User: Two neighbouring isoleucines sit in a loop of my target, a putative bacterial pre-16S rRNA nuclease, at the site for a 92-residue helical minibinder.

Target: MTITPPGTSSGRILGIDPGERRVGLALSDPLGIIAQPLAVLDRRRGDFLERLRAALDDNEVTRVVIGLPVSLSGHEGAAARRARALGETVATEIQIPVEFHDERFTTTLAESALLEGDVRRHTRRAVRDKVAAALMLQGYLDGARRERP

Starting binder: SLEEAIERLDALLRGVTTFLIKAMALKDDPDLKRKAMKVFRKGYNLSKRAFKEMEAAFTPAVLSKKERKYFKFYKKQFKAYLKQFEKYLLAQ

Here is the predicted structure of the unmutated complex.
Amino acid sequence: MTITPPGTSSGRILGIDPGERRVGLALSDPLGIIAQPLAVLDRRRGDFLERLRAALDDNEVTRVVIGLPVSLSGHEGAAARRARALGETVATEIQIPVEFHDERFTTTLAESALLEGDVRRHTRRAVRDKVAAALMLQGYLDGARRERP
Amino acid sequence: SLEEAIERLDALLRGVTTFLIKAMALKDDPDLKRKAMKVFRKGYNLSKRAFKEMEAAFTPAVLSKKERKYFKFYKKQFKAYLKQFEKYLLAQ
Repeated sequence: MTITPPGTSSGRILGIDPGERRVGLALSDPLGIIAQPLAVLDRRRGDFLERLRAALDDNEVTRVVIGLPVSLSGHEGAAARRARALGETVATEIQIPVEFHDERFTTTLAESALLEGDVRRHTRRAVRDKVAAALMLQGYLDGARRERP
Repeated sequence: SLEEAIERLDALLRGVTTFLIKAMALKDDPDLKRKAMKVFRKGYNLSKRAFKEMEAAFTPAVLSKKERKYFKFYKKQFKAYLKQFEKYLLAQ
């Protein structure tokens, strides 16, 4: 009984950081430890959902996590409503499980001068959008791992 | 204390992960990617040393039964991060 490859059941997580027009995408590794920046899509294009579906299929994604920008008080503004609307579209049109990640309490922080550099100041917009999606997804992955006693 | 050591290493690993993520996004800017990977490599080496120091300081002889179980869980998590960091370094 050696027919089942080790990696066929794992499925990957796609992180989505929805902007008003630009949608950043990130992808978990198969073990769910490190998020990587993947792409930026334009939600105004007529083929937006086709491109999103292709990203999901090409990367064997089994569920989606969407960043939910909620104020510290818990109020949801226009950005949060856009994130929820996108989640509903993905769930209904692509039929893949969608979870929202509350960004109010996402941990962060490099604490060492060794972890700082020019990278932060000189990145292009497309790079920043992908990185934002990856940092959102990374916060989700880190939180899920912390809940194990 | 063990909890303080775990918190400090965890914070370090998350910061190193941030630089890795930024480096992965910089494939079209080789000079800036090289700078980011240099910082990431230094963070990885520091994380390895900190992990070894933590293992040396918190042997089974100095931990309660509850602390040993707690430490075993986090050691597995930290090893997983270090293994992934190593894969990204070797892929360069």

How do they meet?

Model: The binder's first helix lies against target Pro37, Leu135 and Gln138, its second reaches Asp118, and its third covers those isoleucines, Ile33 and Ile34. All structures and outcomes here are a model's predictions, plausible but untested.

User: The starting design is the current lead, and its Met24 rests on target Gln36 and Pro37. Which way does binding move with p.Met24Gln?

Model: Downward, in the prediction. The variant has no reliable placement, so its contacts are unknown. A polar amide may cover the target's proline less well than methionine does.

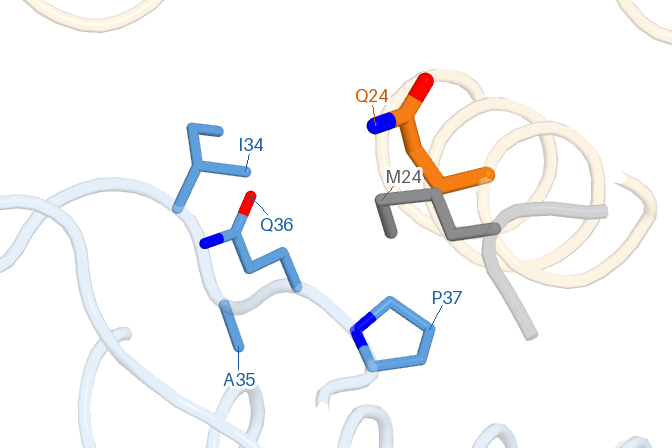
The p.Met24Gln mutation beside target Gln36 and Pro37, with the old side chain gray, the new one orange and target residues blue. Dashes in these pictures mark polar contacts in a single prediction; a bond that most other predictions lack is treated as absent in the text.

User: Binder Ala11 has no stable contact, while Ile21 nestles among target Pro37, Val131, Ala134, Leu135 and Gln138. Should p.Ala11His + p.Ile21Leu bind worse than the current lead?

Model: Yes, far worse by prediction, and no dependable pose emerges. That largely hydrophobic patch may need isoleucine's particular shape, though the histidine could also be responsible.

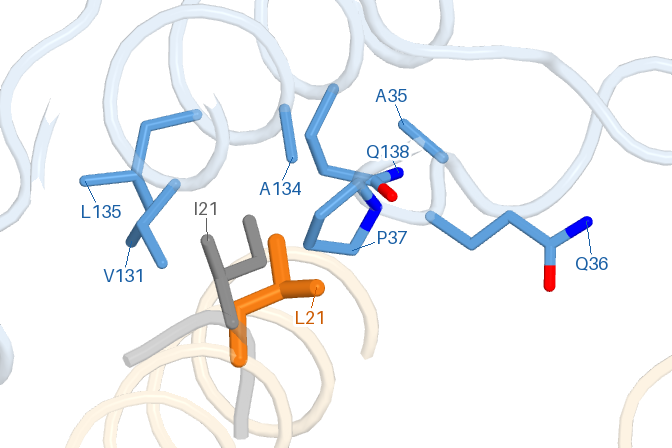
The p.Ile21Leu mutation among target Pro37, Val131, Ala134, Leu135 and Gln138.

User: Binder Phe85 leans on target Ile34. Describe the change in predicted affinity with p.Phe85Leu.

Model: Predicted affinity rises, making this the current lead. Leu85 still meets Ile34, while binder Tyr81 switches its hydrogen bond from target Asp142 to Gln138 and binder Gln84 leaves Ile34. The smaller hydrophobe may let the helix settle more comfortably.

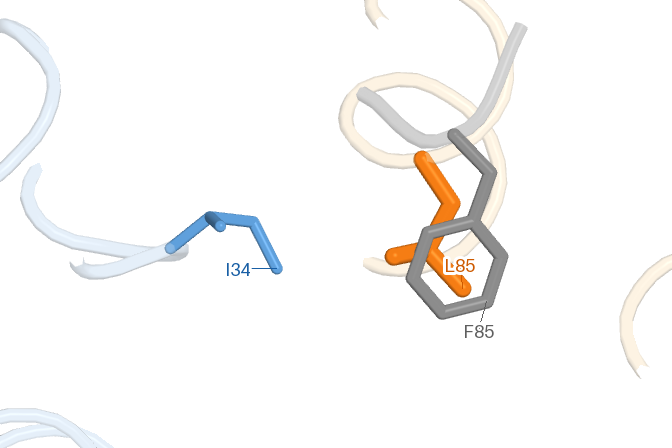
The p.Phe85Leu mutation next to target Ile34.

User: Binder Tyr74, in the third helix, makes no lasting target contact. What is the impact of p.Tyr74Arg on binding strength?

Model: Modelled binding strength increases, and the mutation is kept. Arg74 lies against target Arg146. Arginines can stack, but their like charges repel, so this contact does not clearly explain the gain.

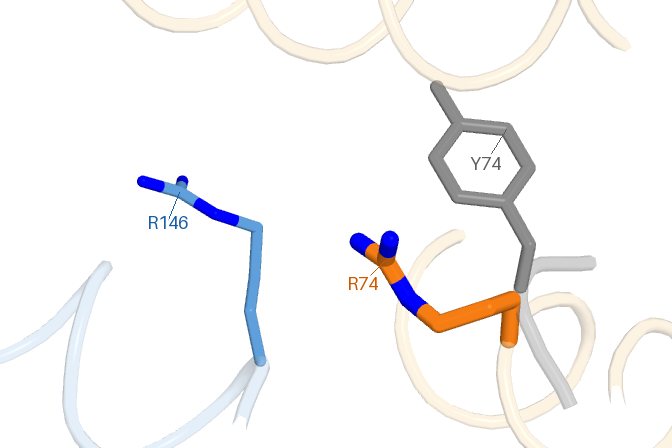
The p.Tyr74Arg mutation beside target Arg146.

User: Binder Phe73 touches target Glu147 and Pro149. Binder Tyr81 contacts Ile33, Ile34 and Arg145 and hydrogen-bonds to Gln138. Would binding suffer with p.Phe73Arg + p.Tyr81Phe?

Model: Yes, it is expected to suffer. Arg73 touches target Pro149 and bonds to the Arg148 backbone, while Phe81 keeps the packing without the hydrogen bond. Another positive charge may sit poorly by the target's arginine-rich tail, but this trial cannot separate the mutations.

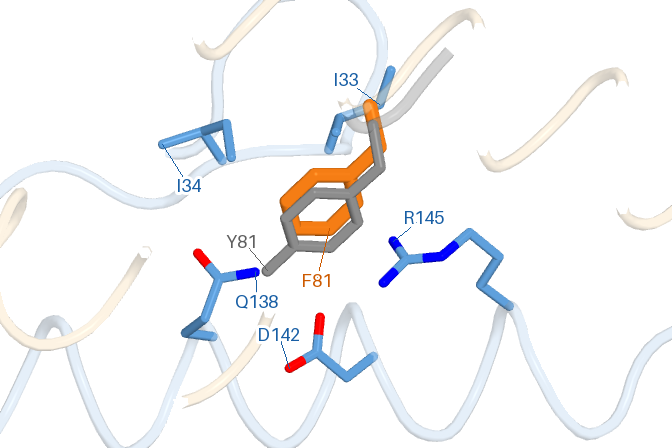
The p.Tyr81Phe mutation with target Ile33, Ile34, Gln138, Asp142 and Arg145.

User: Binder Phe19 presses on target Leu115, and binder Glu86 has no regular partner on the target. Is it correct that p.Phe19Ala + p.Glu86Arg outperforms the current lead?

Model: Correct, it is predicted to bind better, and both mutations carry forward. Neither new residue holds a target contact. Binder Leu32 gains target His122, and binder Ile21 loses Pro37. Less bulk at 19 or the charge reversal at 86 might help, but the contacts leave the cause open.

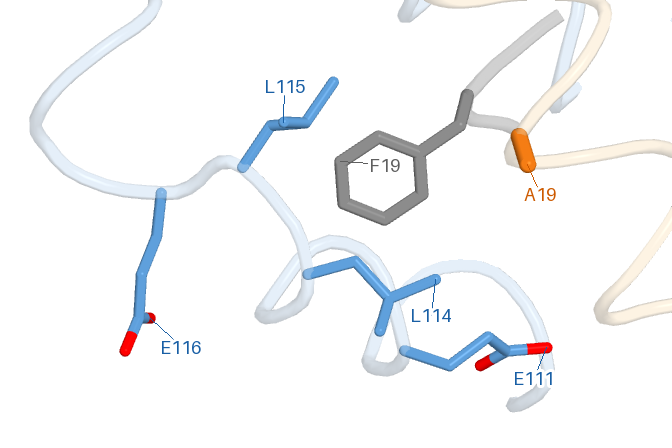
The p.Phe19Ala mutation near target Glu111, Leu114, Leu115 and Glu116.

User: Binder Phe73 now rests on target Arg148 and Pro149. In which direction does p.Phe73Asn move binding?

Model: Neither; predicted binding stays about level, and the current lead stands. Asn73 touches Pro149 and hydrogen-bonds to its backbone, perhaps making up for the lost ring.

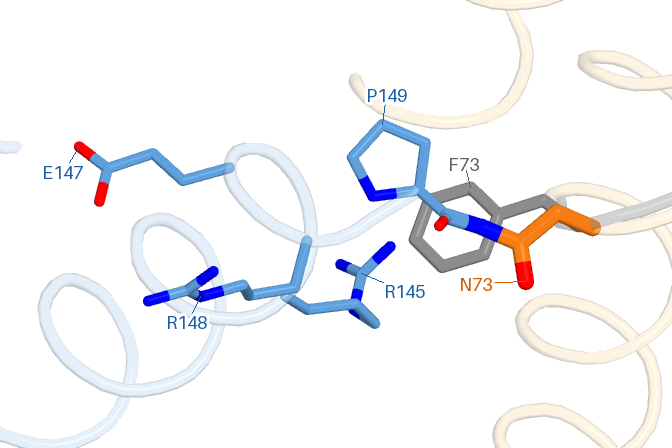
The p.Phe73Asn mutation by target Arg148 and Pro149.

User: Binder Phe73 has those same partners, and binder Tyr88 lies on target Ile34. Should I expect weaker binding from p.Phe73Trp + p.Tyr88Gln?

Model: No, the prediction is about the same, so neither is kept. Trp73 spans target Arg146, Arg148 and Pro149 and bonds to the Arg148 backbone. Gln88 lets go of Ile34, binder Gln84 loses target Asp29 and Leu31, and binder Leu32 loses His122. Gains and losses may cancel.

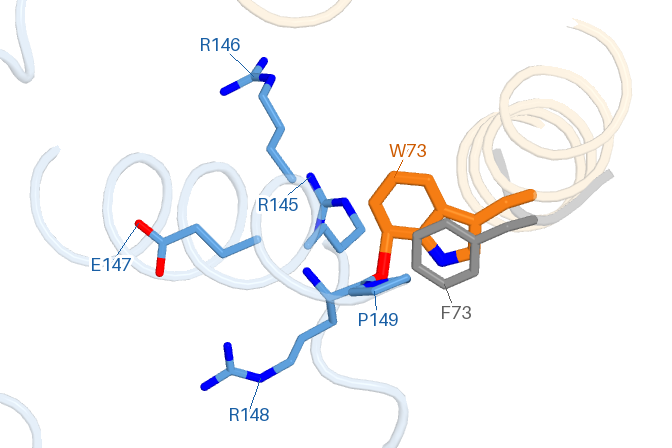
The p.Phe73Trp mutation alongside target Arg146, Arg148 and Pro149.

User: How does predicted affinity change when p.Phe73His replaces the ring lying on target Arg148 and Pro149?

Model: Predicted affinity holds steady. His73 keeps the Pro149 contact and hydrogen-bonds to the backbone of both target residues. Trading some packing for polar bonds again seems an even exchange.

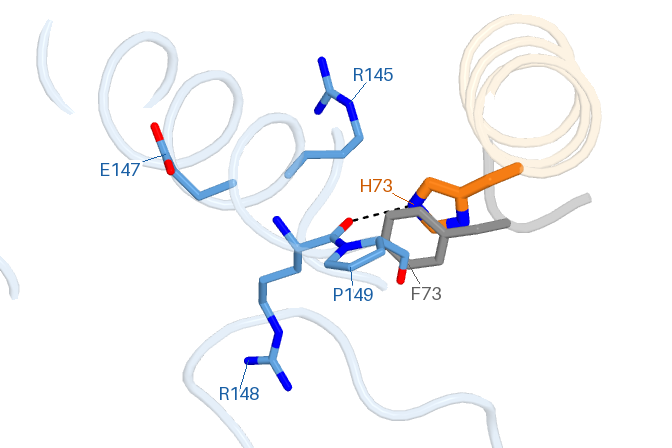
The p.Phe73His mutation near target Arg148 and Pro149.

User: Binder Val16, in the first helix, has no persistent target contact, and Phe73 still meets target Arg148 and Pro149. Identify the impact of p.Val16Ala + p.Phe73Trp.

Model: Computed binding strength increases, and this becomes the current lead. Trp73 covers target Arg146 through Pro149 and bonds to the Arg148 backbone. Ala16 stays out of regular contact, while binder Ile21 gains target Leu135 and binder Leu32 loses His122. The broad indole plausibly suits the tail, though neither mutation is tested alone.

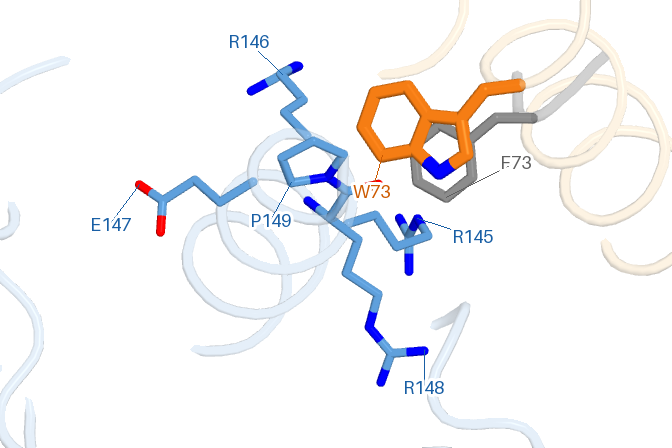
The p.Phe73Trp mutation with target Arg145 through Pro149.

User: Binder Ala19 grazes target Leu115, and binder Gln77 lies against Arg145, bonding to its backbone. Would p.Ala19Leu + p.Gln77Glu hurt binding?

Model: Yes, modelled binding suffers. Leu19 only brushes target Ser112 and Leu115, and Glu77 replaces the glutamine's contacts with a salt bridge to Arg145. That bridge may not repay what is lost, or the added bulk at 19 may be the cost.

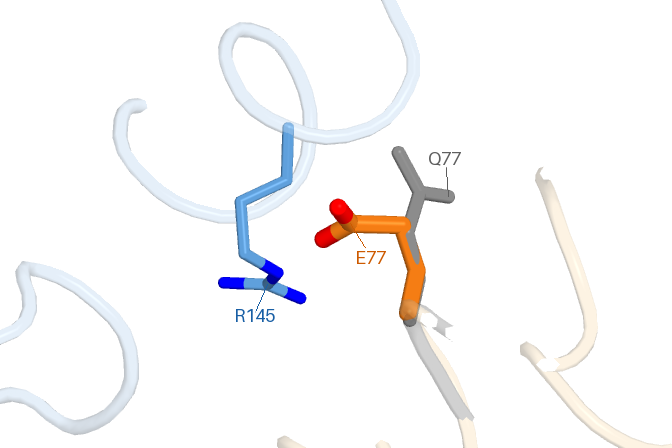
The p.Gln77Glu mutation beside target Arg145.

User: Binder Tyr81 contacts target Ile33, Ile34 and Arg145, and now hydrogen-bonds to both Gln138 and Asp142. Is it fair to say p.Tyr81Phe beats the current lead?

Model: No, they are predicted to be on par, and tyrosine stays. Phe81 retains the packing without the hydrogen bonds, so the ring appears to matter more than the hydroxyl. This points toward Arg73 as the trouble in the earlier pairing, although the background differs.

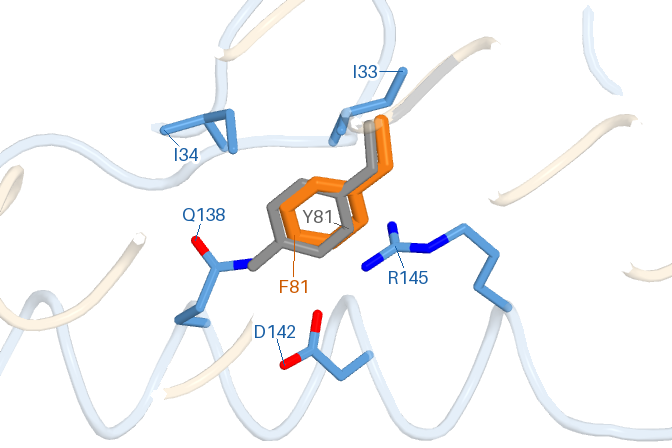
The p.Tyr81Phe mutation amid target Ile33, Ile34, Gln138, Asp142 and Arg145.

User: Binder Leu20 skims target Ile34, and binder Leu85 sits against it. Where does binding go with p.Leu20Pro + p.Leu85Lys?

Model: Sharply downward in the model, which cannot place the binder with confidence. Proline may disrupt the first helix, and lysine would bring a charge against hydrophobic Ile34. Either could account for the drop.

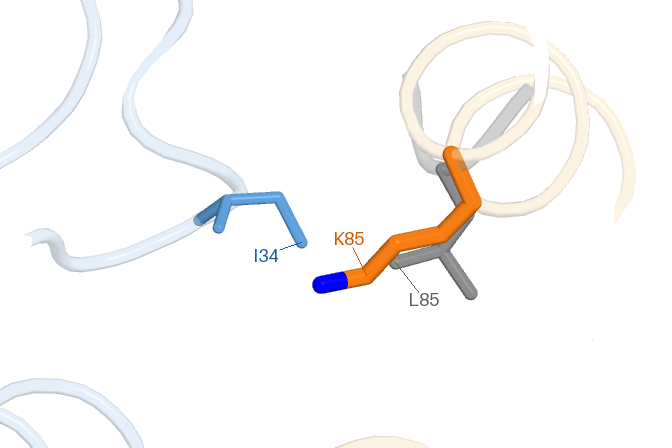
The p.Leu85Lys mutation by target Ile34, with the variant overlaid on the current lead's pose.

User: Binder Thr18 touches target Leu135. Should the p.Thr18Phe variant bind worse?

Model: No, it is expected to bind about as well, and is not adopted. Phe18 still meets Leu135, but binder Ile21 loses that contact, and binder Lys22 loses target Val131 and its salt bridge to Glu116. The ring may simply take over from its neighbours.

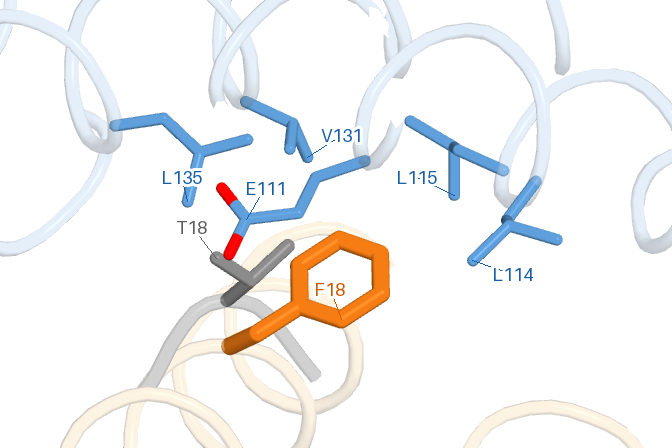
The p.Thr18Phe mutation among target Leu115, Val131 and Leu135.

User: Binder Ala16 has no firm contact, whereas Ile21 fits against target Val131, Ala134, Leu135 and Gln138. Describe what p.Ala16Val + p.Ile21Lys does to predicted affinity.

Model: Predicted affinity falls steeply, leaving no trustworthy pose. Since earlier leads tolerate Val16, the likelier cause is the charge that Lys21 brings to a hydrophobic patch.

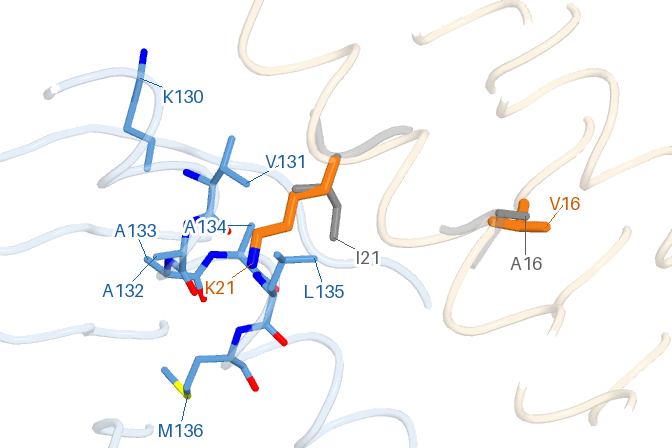
The p.Ala16Val + p.Ile21Lys variant overlaid on the current lead's pose, with target Val131, Ala134 and Leu135.

User: Binder Ala19 makes only glancing contact with target Leu115. How does p.Ala19Val affect binding strength?

Model: Computed binding strength decreases. Val19 reaches target Ser112 and binder Ile21 regains Pro37, but binder Lys22 and Ala25 lose target Val131 and Pro37, respectively. A larger side chain may nudge the helix out of position, which would also fit the phenylalanine and leucine results here.

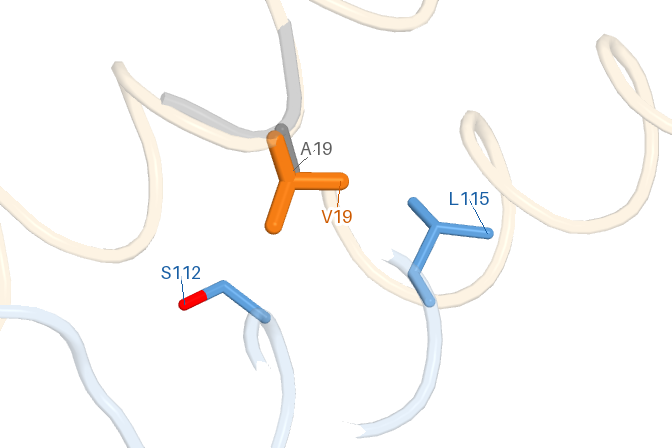
The p.Ala19Val mutation next to target Ser112 and Leu115.

User: Binder Tyr88 rests on target Ile34. If p.Tyr88Met were made, would binding suffer?

Model: No, it is predicted to hold steady, and the current lead remains. Met88 also covers Ile34, suggesting that a flexible hydrophobe serves as well as a ring.

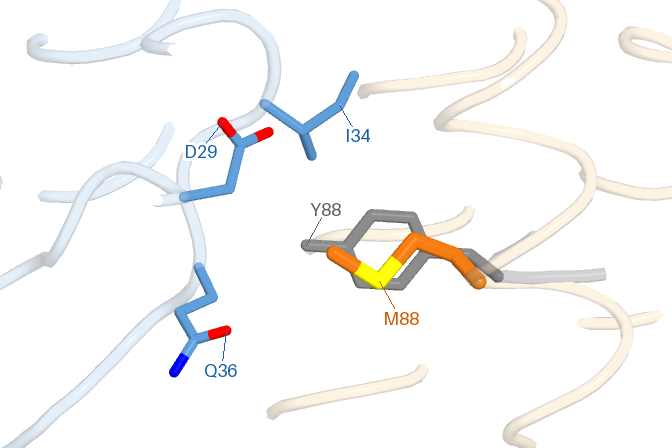
The p.Tyr88Met mutation near target Asp29, Ile34 and Gln36.

User: Binder Ile21 contacts target Val131, Ala134, Leu135 and Gln138. Binder Gln84 touches Leu31 and Ile33 and hydrogen-bonds to Asp29. Does p.Ile21Trp + p.Gln84Trp outperform the current lead?

Model: No, predicted binding is far weaker, and the binder shifts. Trp21 moves onto target Ala35, Gln36 and Pro37, bonding to the Ala35 backbone, and Trp84 onto Ile34. Binder Thr17, Lys22 and Met24 lose target Ile34, Val131 and Gln36, respectively, while binder Arg74 nears the like-charged Arg145. One or both tryptophans are probably too large for the original fit.

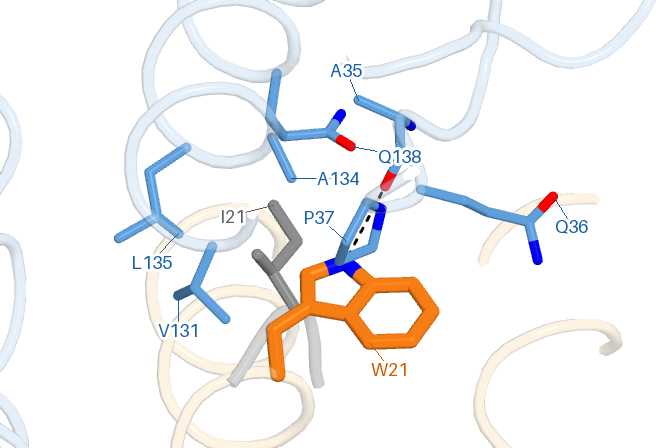
The p.Ile21Trp mutation with target Ala35, Gln36, Pro37, Val131, Ala134, Leu135 and Gln138.

User: Which design ranks best overall?

Model: The one carrying p.Val16Ala + p.Phe19Ala + p.Phe73Trp + p.Tyr74Arg + p.Phe85Leu + p.Glu86Arg. It is predicted to bind far better than the start, with a confidently modelled interface.

Its sequence: SLEEAIERLDALLRGATTALIKAMALKDDPDLKRKAMKVFRKGYNLSKRAFKEMEAAFTPAVLSKKERKYFKWRKKQFKAYLKQLRKYLLAQ

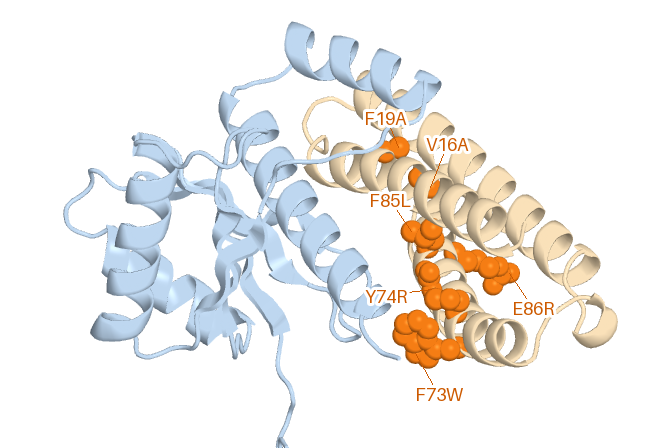
The whole final complex, with the target pale blue, the binder pale orange and side chains that differ from the start as orange spheres.

User: What does this target want from a binder?

Model: The predictions favor closely fitted hydrophobic side chains in two areas. On the binder's first helix, Ile21 meets target Val131, Ala134 and Leu135, Met24 covers Pro37, and position 19 does best as a small alanine. On the third helix, the target's Ile33 and Ile34 loop is served by a ring at 81, leucine at 85, and tyrosine or methionine at 88.

Binder position 73 accepts several uncharged residues against the target's tail, with tryptophan in the best design, and arginine is preferred to tyrosine at 74. Around the edges, binder Asp10, Lys22, Lys35 and Lys42 form modelled salt bridges with target Arg146, Glu116, Asp118 and Glu111, respectively, though no trial changes them.

The predictions argue against glutamine at 24 and valine at 19. With less certainty, because the mutations come in pairs, they also discourage replacing Ile21, putting proline in the first helix, and placing a positive charge at 73 or 85.